# Changing a minibinder against a Bacillus DUF1878 protein

Our target was a DUF1878 domain-containing protein from Bacillus: MSIEKELELLKYQVYLLKKMVVNEEHPFFMYALDHNLDEKQVKMICKVLNVFSHRLTDDTDQNSNEYHQHVSEEDKQLYENFSILPEDLIKDEKPSIKEFELLKEKIFSDSINSKYLLLSLKRQHIQPKVCEFLLEELEASLD

Our starting design was a minibinder of 85 residues: GEEELKRKYGPRGYRRLVRHNNRLFKILLRKITRLADKVTAEKDKEEAIEILKIIRNMALSVDFSKEFLDEIARVMNDYIDKLRS

Computed backbone of the complex, before any changes:
């Protein structure tokens, strides 16, 4: 990694540290520090979980349908950065652990463990219902 | 200060916060020294000094105790001083 990219990563990590010295209730930010997750990766995984949350709701919910119509310019750049097509993510199908793991491989290095990533997100209250749904599917697949 | 934090969090909460911040300080120190080593190895003297100042100033922006901030400054200034000598 270039020095310029490492400085950019450090800048984000300092931002996380500023939040964490206030209290100890940031298990996902600690995970991000431990695994050198950068700002775009953190934004992308949170976006995936947000979209999964809408996909888990009743399809008759008008807000869920309208969510699919609103892709901001920032979001388009984020999708492009990870080679994720918005139409492959923003759809009416129920999410799955298999889909999550494919997206995870596009967002992160091979060393990121799905269980510990999801646990850290859940414990920090980042889309905890989605995280629990995915964790339950993950546990079922290990049987 | 220490007394204000003890009032806000109680004795047990204060001890947990101190241990937590000690861990965060060690993490940051390790990250900045690794990057400082790379900068001094890969950049010329003048560019390295400017980048080391940027790293130092970013690290000093975290609201650590005076003792931790003094150590961060000492470590980073040592990198800079060695290049100037």
């Amino acid at each position: 990694m270039s020095i310029e990219k490492e400085l950019e990563l450090l800048k984000y990590q300092v931002y996380l540290l500023k939040k964490m010295v206030v209290n100890e209730e940031h298990p996902f930010f600690m995970y991000a520090l431990d695994h050198n997750l950068d700002e775009k990766q953190v934004k992308m995984i949170c976006k995936v979980l947000n979209v999964f949350s809408h996909r888990l709701t009743d399809d008759t919910d008008q807000n869920s349908n309208e969510y699919h119509q609103h892709v901001s310019e920032e979001d388009k750049q984020l999708y492009e950065n990870f080679s994720i097509l918005p139409e492959d993510l923003i759809k009416d199908e129920k999410p799955s652990i298999k889909e999550f793991e494919l997206l995870k491989e596009k967002i992160f290095s091979d060393s990121i463990n799905s269980k510990y990533l999801l646990l850290s997100l859940k414990r920090q209250h980042i889309q905890p219902k989605v995280c629990e749904f995915l964790l339950e599917e993950l546990e079922a697949s290990l049987d | 200060g220490e007394e204000e934090l003890k009032r806000k969090y109680g004795p047990r909460g204060y001890r947990r916060l101190v241990r937590h911040n000690n861990r965060l300080f060690k993490i940051l120190l390790r990250k900045i020294t690794r990057l400082a080593d790379k900068v001094t190895a890969e950049k010329d003297k003048e560019e390295a000094i400017e980048i080391l100042k940027i790293i130092r100033n970013m690290a000093l922006s975290v609201d650590f105790s005076k003792e931790f901030l003094d150590e961060i400054a000492r470590v980073m200034n040592d990198y800079i001083d060695k290049l100037r000598s």

The site lay near the target's N terminus, where a helix presented a nonpolar strip of Ile3, Leu7, Leu10, Leu17, Met20 and Val21. Around it were polar target residues, including Glu6, Lys18, Glu24 and Asp34. The binder met this surface mainly with its second and third helices and the loops that followed them.

All the structures and binding effects here were computed, so however believable, they are predictions and not measurements. We compare each mutant with the reference, meaning the best design up to that point, beginning with the starting design.

## Glu71→Lys and Asp81→Glu

The first mutant reversed a charge at binder position 71 and lengthened an acidic side chain at position 81. Both residues sat in the fourth helix, and neither was in regular contact with the target.

The pair was predicted to be severely damaging. No reliable bound arrangement emerged, a result that the contacts did not explain, and the starting design remained the reference.

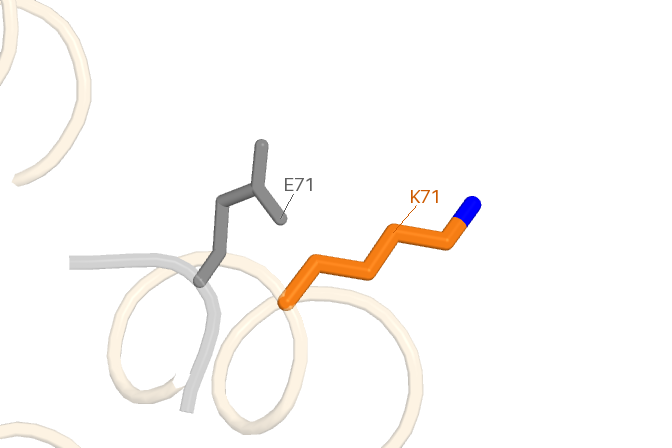
Glu71→Lys, with the old side chain in gray and the new one in orange; target residues, blue in these close-ups, are too distant to appear here. The close-ups each come from a single predicted structure, whose polar contacts are dashed; a bond that most other predictions lack is treated as absent in the text.

## Leu35→Ile and Val62→Ile

Binder Leu35, in the second helix, rested against target Glu6 and Leu7, while binder Val62, in a loop, met target Leu17. Both became isoleucine.

Together, these changes were predicted to be highly damaging, and they were dropped. The binder could no longer be placed with confidence. Moving the branch toward the backbone at position 35, or adding a carbon at position 62, may have spoiled the fit, but we cannot tell which.

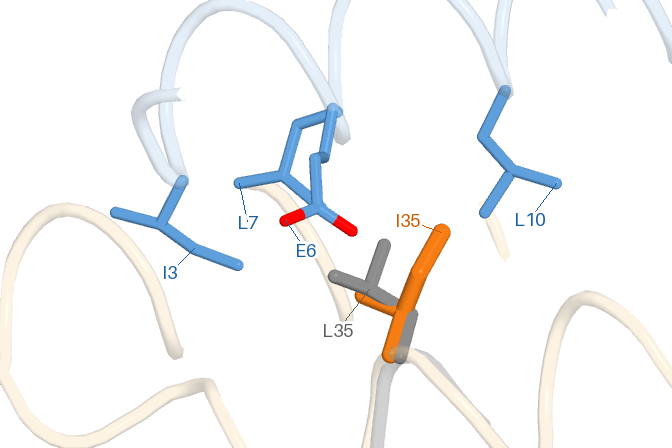
Leu35→Ile beside target Ile3, Glu6, Leu7 and Leu10.

## Lys43→Arg and Ser61→Thr

In the loop after the binder's second helix, Lys43 lay against target Ile3. In its third helix, Ser61 formed a hydrogen bond with target Lys18. This mutant put arginine and threonine in their respective places.

The prediction was of a strongly damaging effect, with no dependable model of the complex, so the reference stood. Charge and hydroxyl group were both preserved, which suggested that the size or shape of a new side chain was responsible.

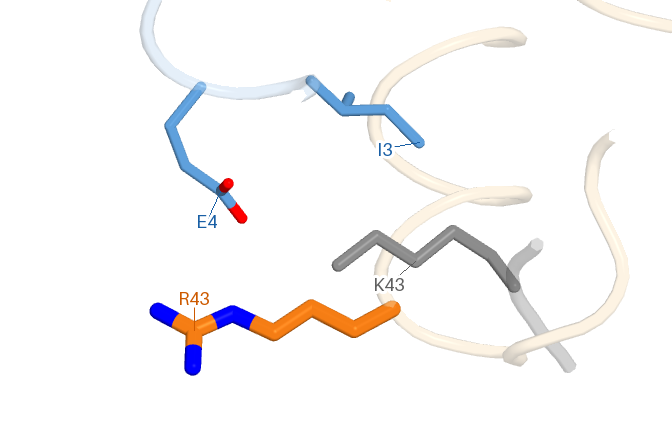
Lys43→Arg, superimposed on the reference complex, near target Ile3 and Glu4.

## Ile54→Thr and Phe68→Gln

Here two nonpolar binder residues became polar: Ile54 in the third helix turned into threonine, and Phe68 in the fourth into glutamine. Neither had a lasting contact with the target.

This mutant was predicted to be tolerated, faring about as well as the reference without replacing it. The new side chains also stayed clear of the target. Apparently the interface did not depend on a large nonpolar group at either position.

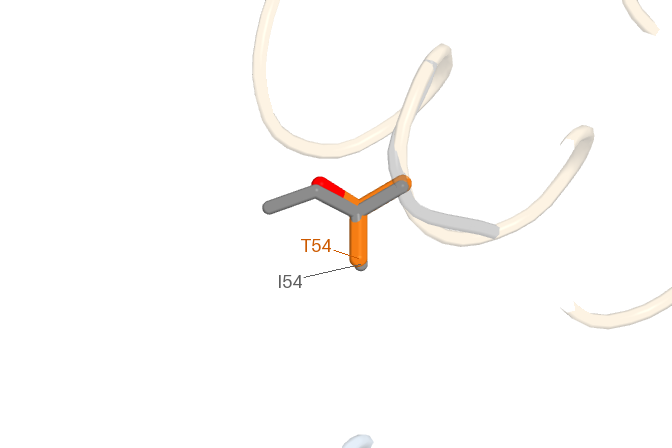
Ile54→Thr, with no target residue near enough to show.

## Ser61→Thr

Next, binder Ser61, the hydrogen-bond partner of target Lys18, became threonine on its own.

The change was predicted to be advantageous, and this mutant became the reference. Thr61 kept the bond to target Lys18, so no new contact accounted for the gain. Perhaps its extra methyl group helped hold the hydroxyl in a useful orientation. Looking back, the trouble with the earlier pair probably came from Lys43→Arg, alone or in combination.

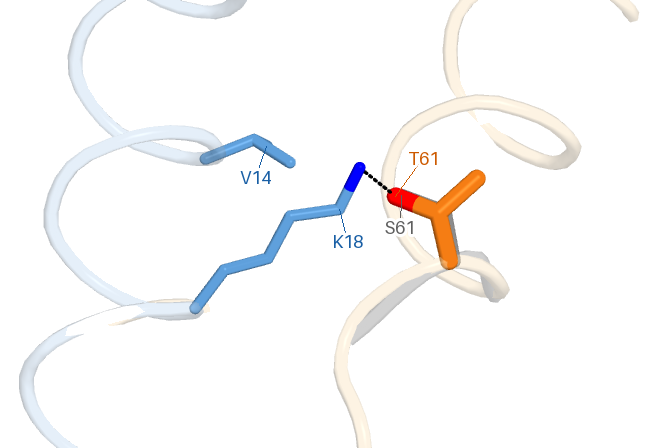
Ser61→Thr with target Val14 and Lys18.

## Leu69→Lys

With Thr61 carried forward, binder Leu69 was changed to lysine. This leucine belonged to the fourth helix and did not consistently touch the target.

Lysine here was predicted to be very damaging, leaving the binder's position uncertain, and it was not kept. Target contacts offered no explanation. One possibility is that the leucine helped hold the binder's own helices together, a job poorly suited to a charged group.

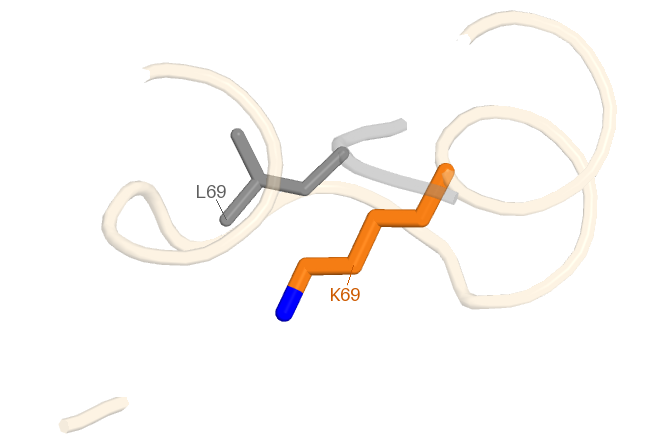
Leu69→Lys, overlaid on the reference complex, with no target residue within drawing range.

## Ile32→Val

Binder Ile32 reached from the second helix to target Leu10, in the middle of the nonpolar strip. Valine shortened it by one carbon.

That small trim was predicted to be severely damaging, and the reference kept isoleucine. No convincing complex was obtained. The shorter side chain may have left a gap against target Leu10 or within the binder itself, since nonpolar packing depends on a close fit.

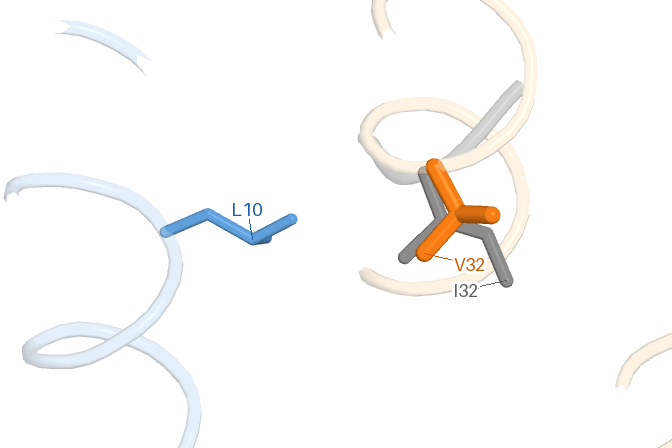
Ile32→Val opposite target Leu10.

## Gly1→Ser and Ile32→Val

This mutant again put valine in place of binder Ile32, next to target Leu10. It also put serine in place of the binder's N-terminal Gly1, which had no stable partner on the target.

Once more the predicted effect was strongly damaging, with no well-defined binding mode, and the pair was discarded. Valine alone had been enough to do this, and the serine evidently provided no rescue.

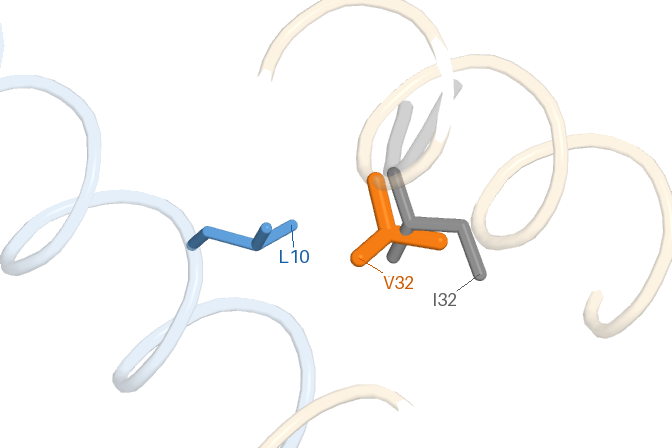
Ile32→Val in the double mutant, shown with target Leu10.

## Asp81→Glu

We now return to binder Asp81, a fourth-helix residue without a persistent target contact. This time it became glutamate with no accompanying change.

Even alone, it was predicted to be highly damaging and was set aside. The binder had no trustworthy placement, for reasons the contacts did not reveal. This change could therefore have accounted for the first mutant's result, although Glu71→Lys was never examined separately.

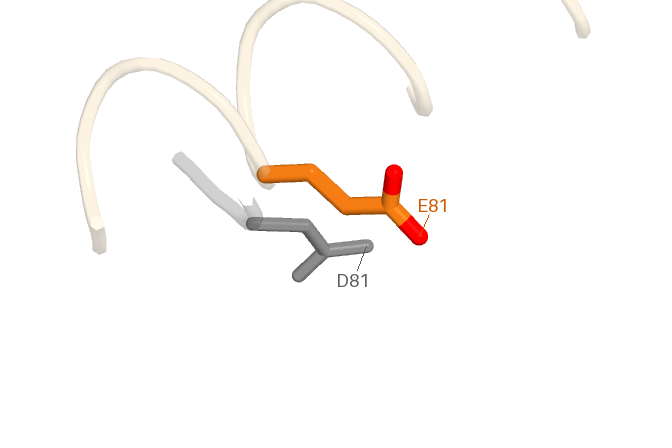
Asp81→Glu, too far from the target for any of its residues to be drawn.

## Leu24→Tyr

In the reference, Leu24 of the binder's second helix nestled among target Leu17, Met20, Val21 and Met30. Tyrosine brought a larger, aromatic side chain tipped with a hydroxyl.

The substitution was predicted to be very damaging, so leucine stayed. With no credible bound structure, there were no new contacts to inspect. A reasonable inference is that this nonpolar pocket matched leucine in both size and chemistry, and tyrosine departed from both.

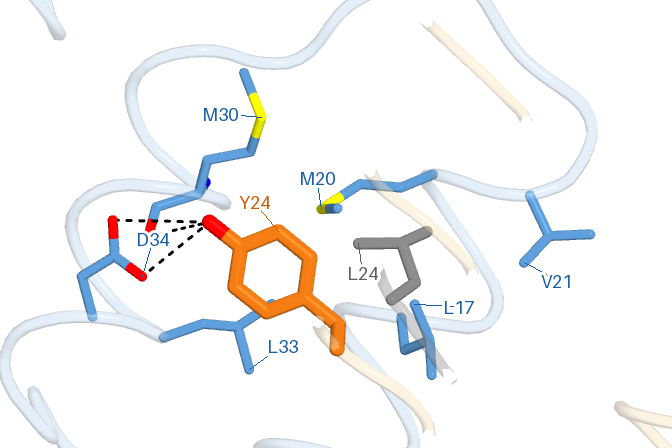
Leu24→Tyr among target Leu17, Met20, Val21, Met30, Leu33 and Asp34.

## Asp63→Glu

Binder Asp63, in the loop after the third helix, only grazed target Val21. Glutamate retained its charge and added a methylene group.

A strongly damaging effect was predicted, with the docking left unresolved, and the change went no further. So faint a contact hardly explained this. Aspartate often stabilizes turns by bonding to nearby backbone, so it may have positioned binder Val62 and Phe64, which both touched the target.

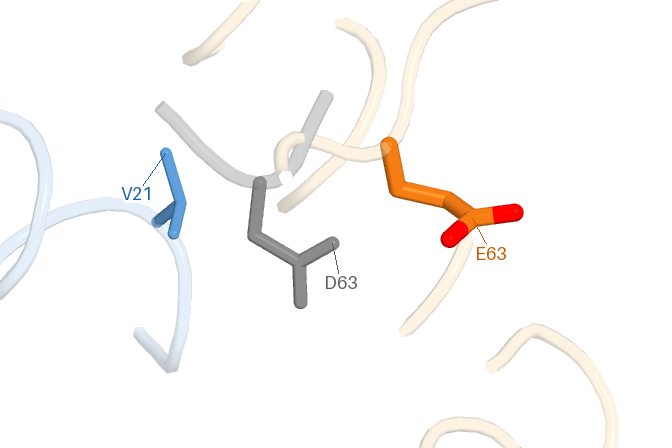
Asp63→Glu, superimposed on the reference complex, beside target Val21.

## Leu24→Ser

Back at binder Leu24, small, polar serine replaced the side chain that had met target Leu17, Met20, Val21 and Met30.

Serine, too, was predicted to be severely damaging, and the reference was unchanged. The mutant found no reliable seat on the target. Serine probably left the pocket underfilled, which, together with the tyrosine result, pointed to a need for a medium-sized nonpolar residue.

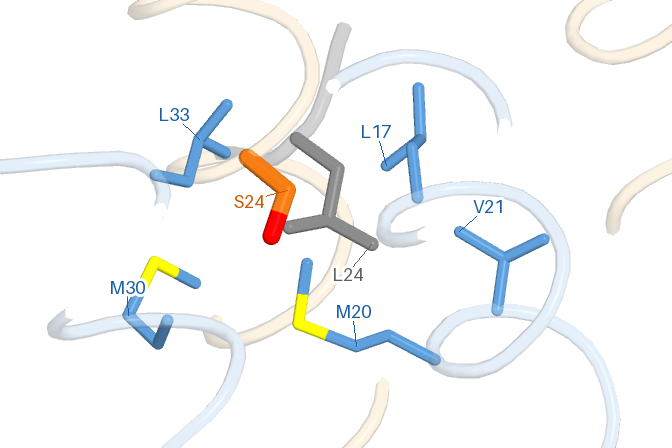
Leu24→Ser with target Leu17, Met20, Val21, Met30 and Leu33.

## Val18→Ile and Asn21→Lys

Both of these changes fell in the binder's second helix. Val18, which had no regular target contact, became isoleucine, and Asn21, which leaned on target Val21, became lysine.

This pair was predicted to be highly advantageous and joined Thr61 in a new reference. Binder Ile18 remained out of contact, and binder Lys21 still met target Val21. Nearby, binder His20 gained a contact with that same valine, while binder Arg23 lost its salt bridge to target Asp34.

Lysine favors a helix more than asparagine does, and isoleucine somewhat more than valine, so this stretch may have become steadier. Neither change was made alone, however, and the credit belongs to the pair.

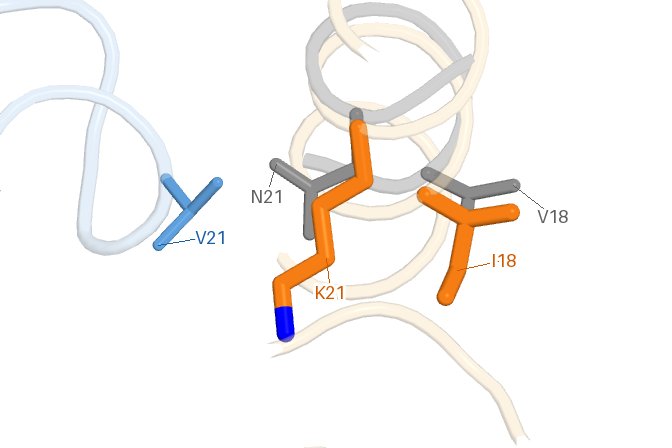
Asn21→Lys and Val18→Ile, shown with target Val21.

## Leu17→Gly and Leu24→Gln

The binder's own Leu17, in the second helix, brushed target Val21, Val22 and Asn23. It became glycine, while binder Leu24, in its nonpolar pocket, became glutamine.

The combination was predicted to be very damaging and was not adopted. The binder shifted, and its Gly17 made no sustained contact. Its Gln24 left target Leu17, Met20 and Val21, lying against target Met30 and Leu33 and hydrogen-bonding to target Asp34.

Elsewhere, binder Leu5 reached target Asn23, and binder Lys21 reached target Leu17 and the Met20 backbone. But binder Arg16 lost a salt bridge to target Glu24, and binder His20 lost its hold on target Val21 and the Met20 backbone. Glutamine may have preferred a polar partner to the pocket, and glycine may have loosened the helix.

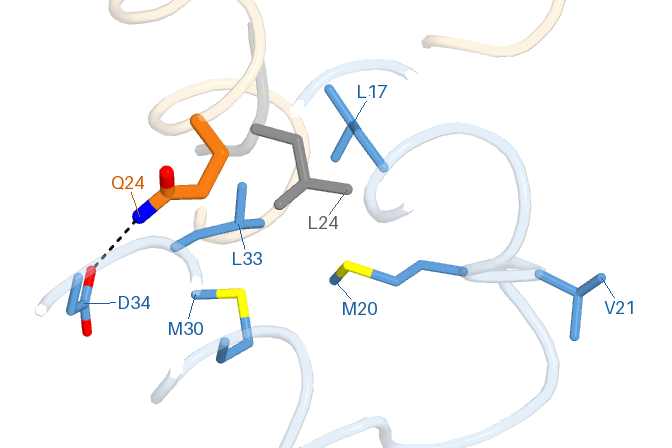
Leu24→Gln amid target Leu17, Met20, Val21, Met30, Leu33 and Asp34.

## Leu35→Phe and Ile51→Lys

Binder Leu35, against target Glu6 and Leu7, became phenylalanine. Binder Ile51, a third-helix residue just skimming target Ile3 in this reference, became lysine.

The two were predicted to be tolerated, with no clear gain, so neither was carried forward. Phe35 kept leucine's partners and added target Leu10. Lys51 lay along target Ile3 and Leu7 and formed a salt bridge with target Glu4. Binder Met58 and Val62 also gained contacts.

In exchange, binder Leu24 lost target Met30, binder Ile32 lost target Leu10, and binder Lys38 lost its hydrogen bond to the target's Met1 backbone. Gains and losses plausibly cancelled.

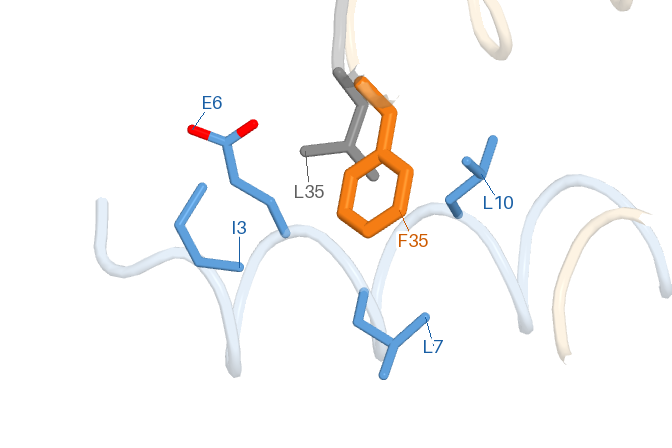
Leu35→Phe facing target Ile3, Glu6, Leu7 and Leu10.

## Glu42→Leu

At the end of the binder's second helix, Glu42 rested on target Ile3. Leucine replaced its charged side chain with a nonpolar one.

The change was predicted to be tolerated but essentially neutral, and the reference stood. Leu42 made only glancing contact with target Ile3. Binder Lys38 and Lys43 lost touch with that residue, and Lys38 also lost its bond to the target's Met1 backbone. This edge of the interface seemed able to loosen at little cost.

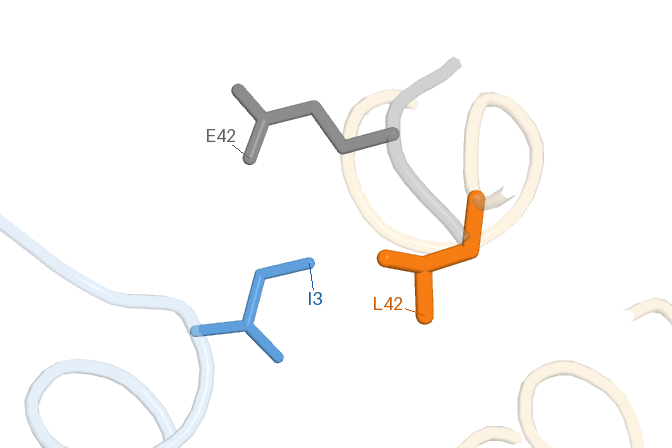
Glu42→Leu next to target Ile3.

## His20→Leu and Ile27→Trp

Binder His20 hydrogen-bonded to the backbone of target Met20 and Asn23 and lay against target Val21, Asn23 and Glu24. Farther along the second helix, binder Ile27 lightly touched target Met30 and Asp34. They became leucine and tryptophan, respectively.

This mutant was predicted to be severely damaging and was rejected, with no dependable bound arrangement. Leucine's side chain cannot make histidine's hydrogen bonds, and tryptophan may have crowded its neighbors. Either could have been responsible.

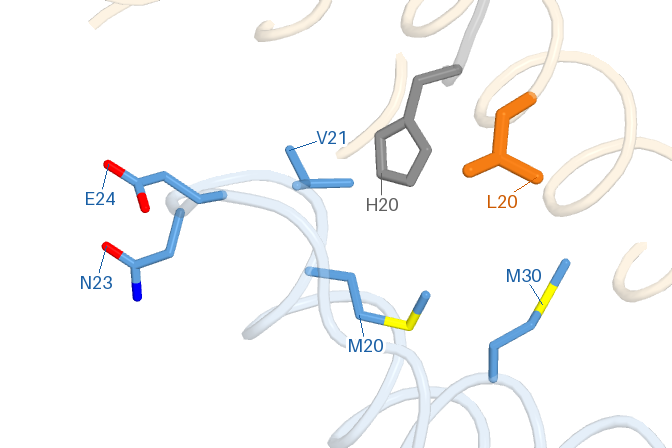
His20→Leu with target Met20, Val21, Asn23, Glu24 and Met30.

## Val18→Ile, Asn21→Lys and Ser61→Thr together

The best design overall carried these three changes: GEEELKRKYGPRGYRRLIRHKNRLFKILLRKITRLADKVTAEKDKEEAIEILKIIRNMALTVDFSKEFLDEIARVMNDYIDKLRS

Relative to the start, they were predicted to be strongly advantageous, and the interface was modelled with confidence.

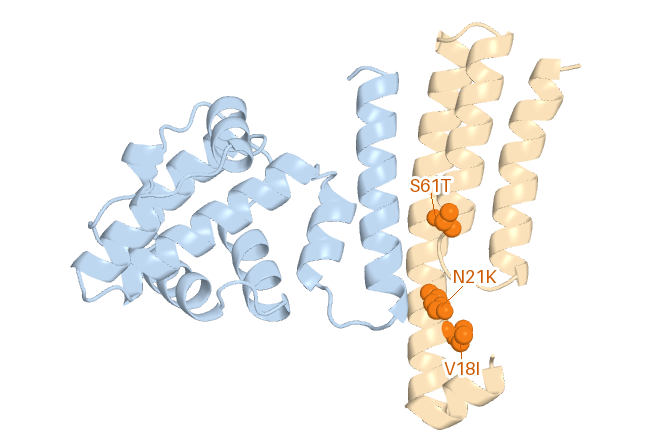
The final complex, with the target in pale blue, the binder in pale orange, and binder Ile18, Lys21 and Thr61 as orange spheres.

## What this target wants from a binder

The predictions favored closely fitted nonpolar side chains along the target's helix. Binder Leu24 filled the pocket of target Leu17, Met20, Val21 and Met30, and binder Ile32 covered target Leu10. Binder Leu28, Leu35, Val39, Ile55, Met58, Val62 and Phe64 completed that surface, though most were never varied.

Around it, the favored design supplied polar partners: binder His20 and Lys31 for the target's backbone, and binder Arg16, Lys38 and Lys43 for target Glu24, Glu6 and Glu4, respectively. The predictions preferred threonine to serine at binder position 61, facing target Lys18, and favored binder Ile18 and Lys21 as a pair.

They argued against bulky or polar replacements for binder Leu24, against shortening Ile32, and, less directly, against arginine at position 43. They also favored leaving binder Asp63, Leu69 and Asp81 alone, despite little or no target contact. On this surface, a conservative change was not necessarily safe, and added contacts did not necessarily improve predicted binding.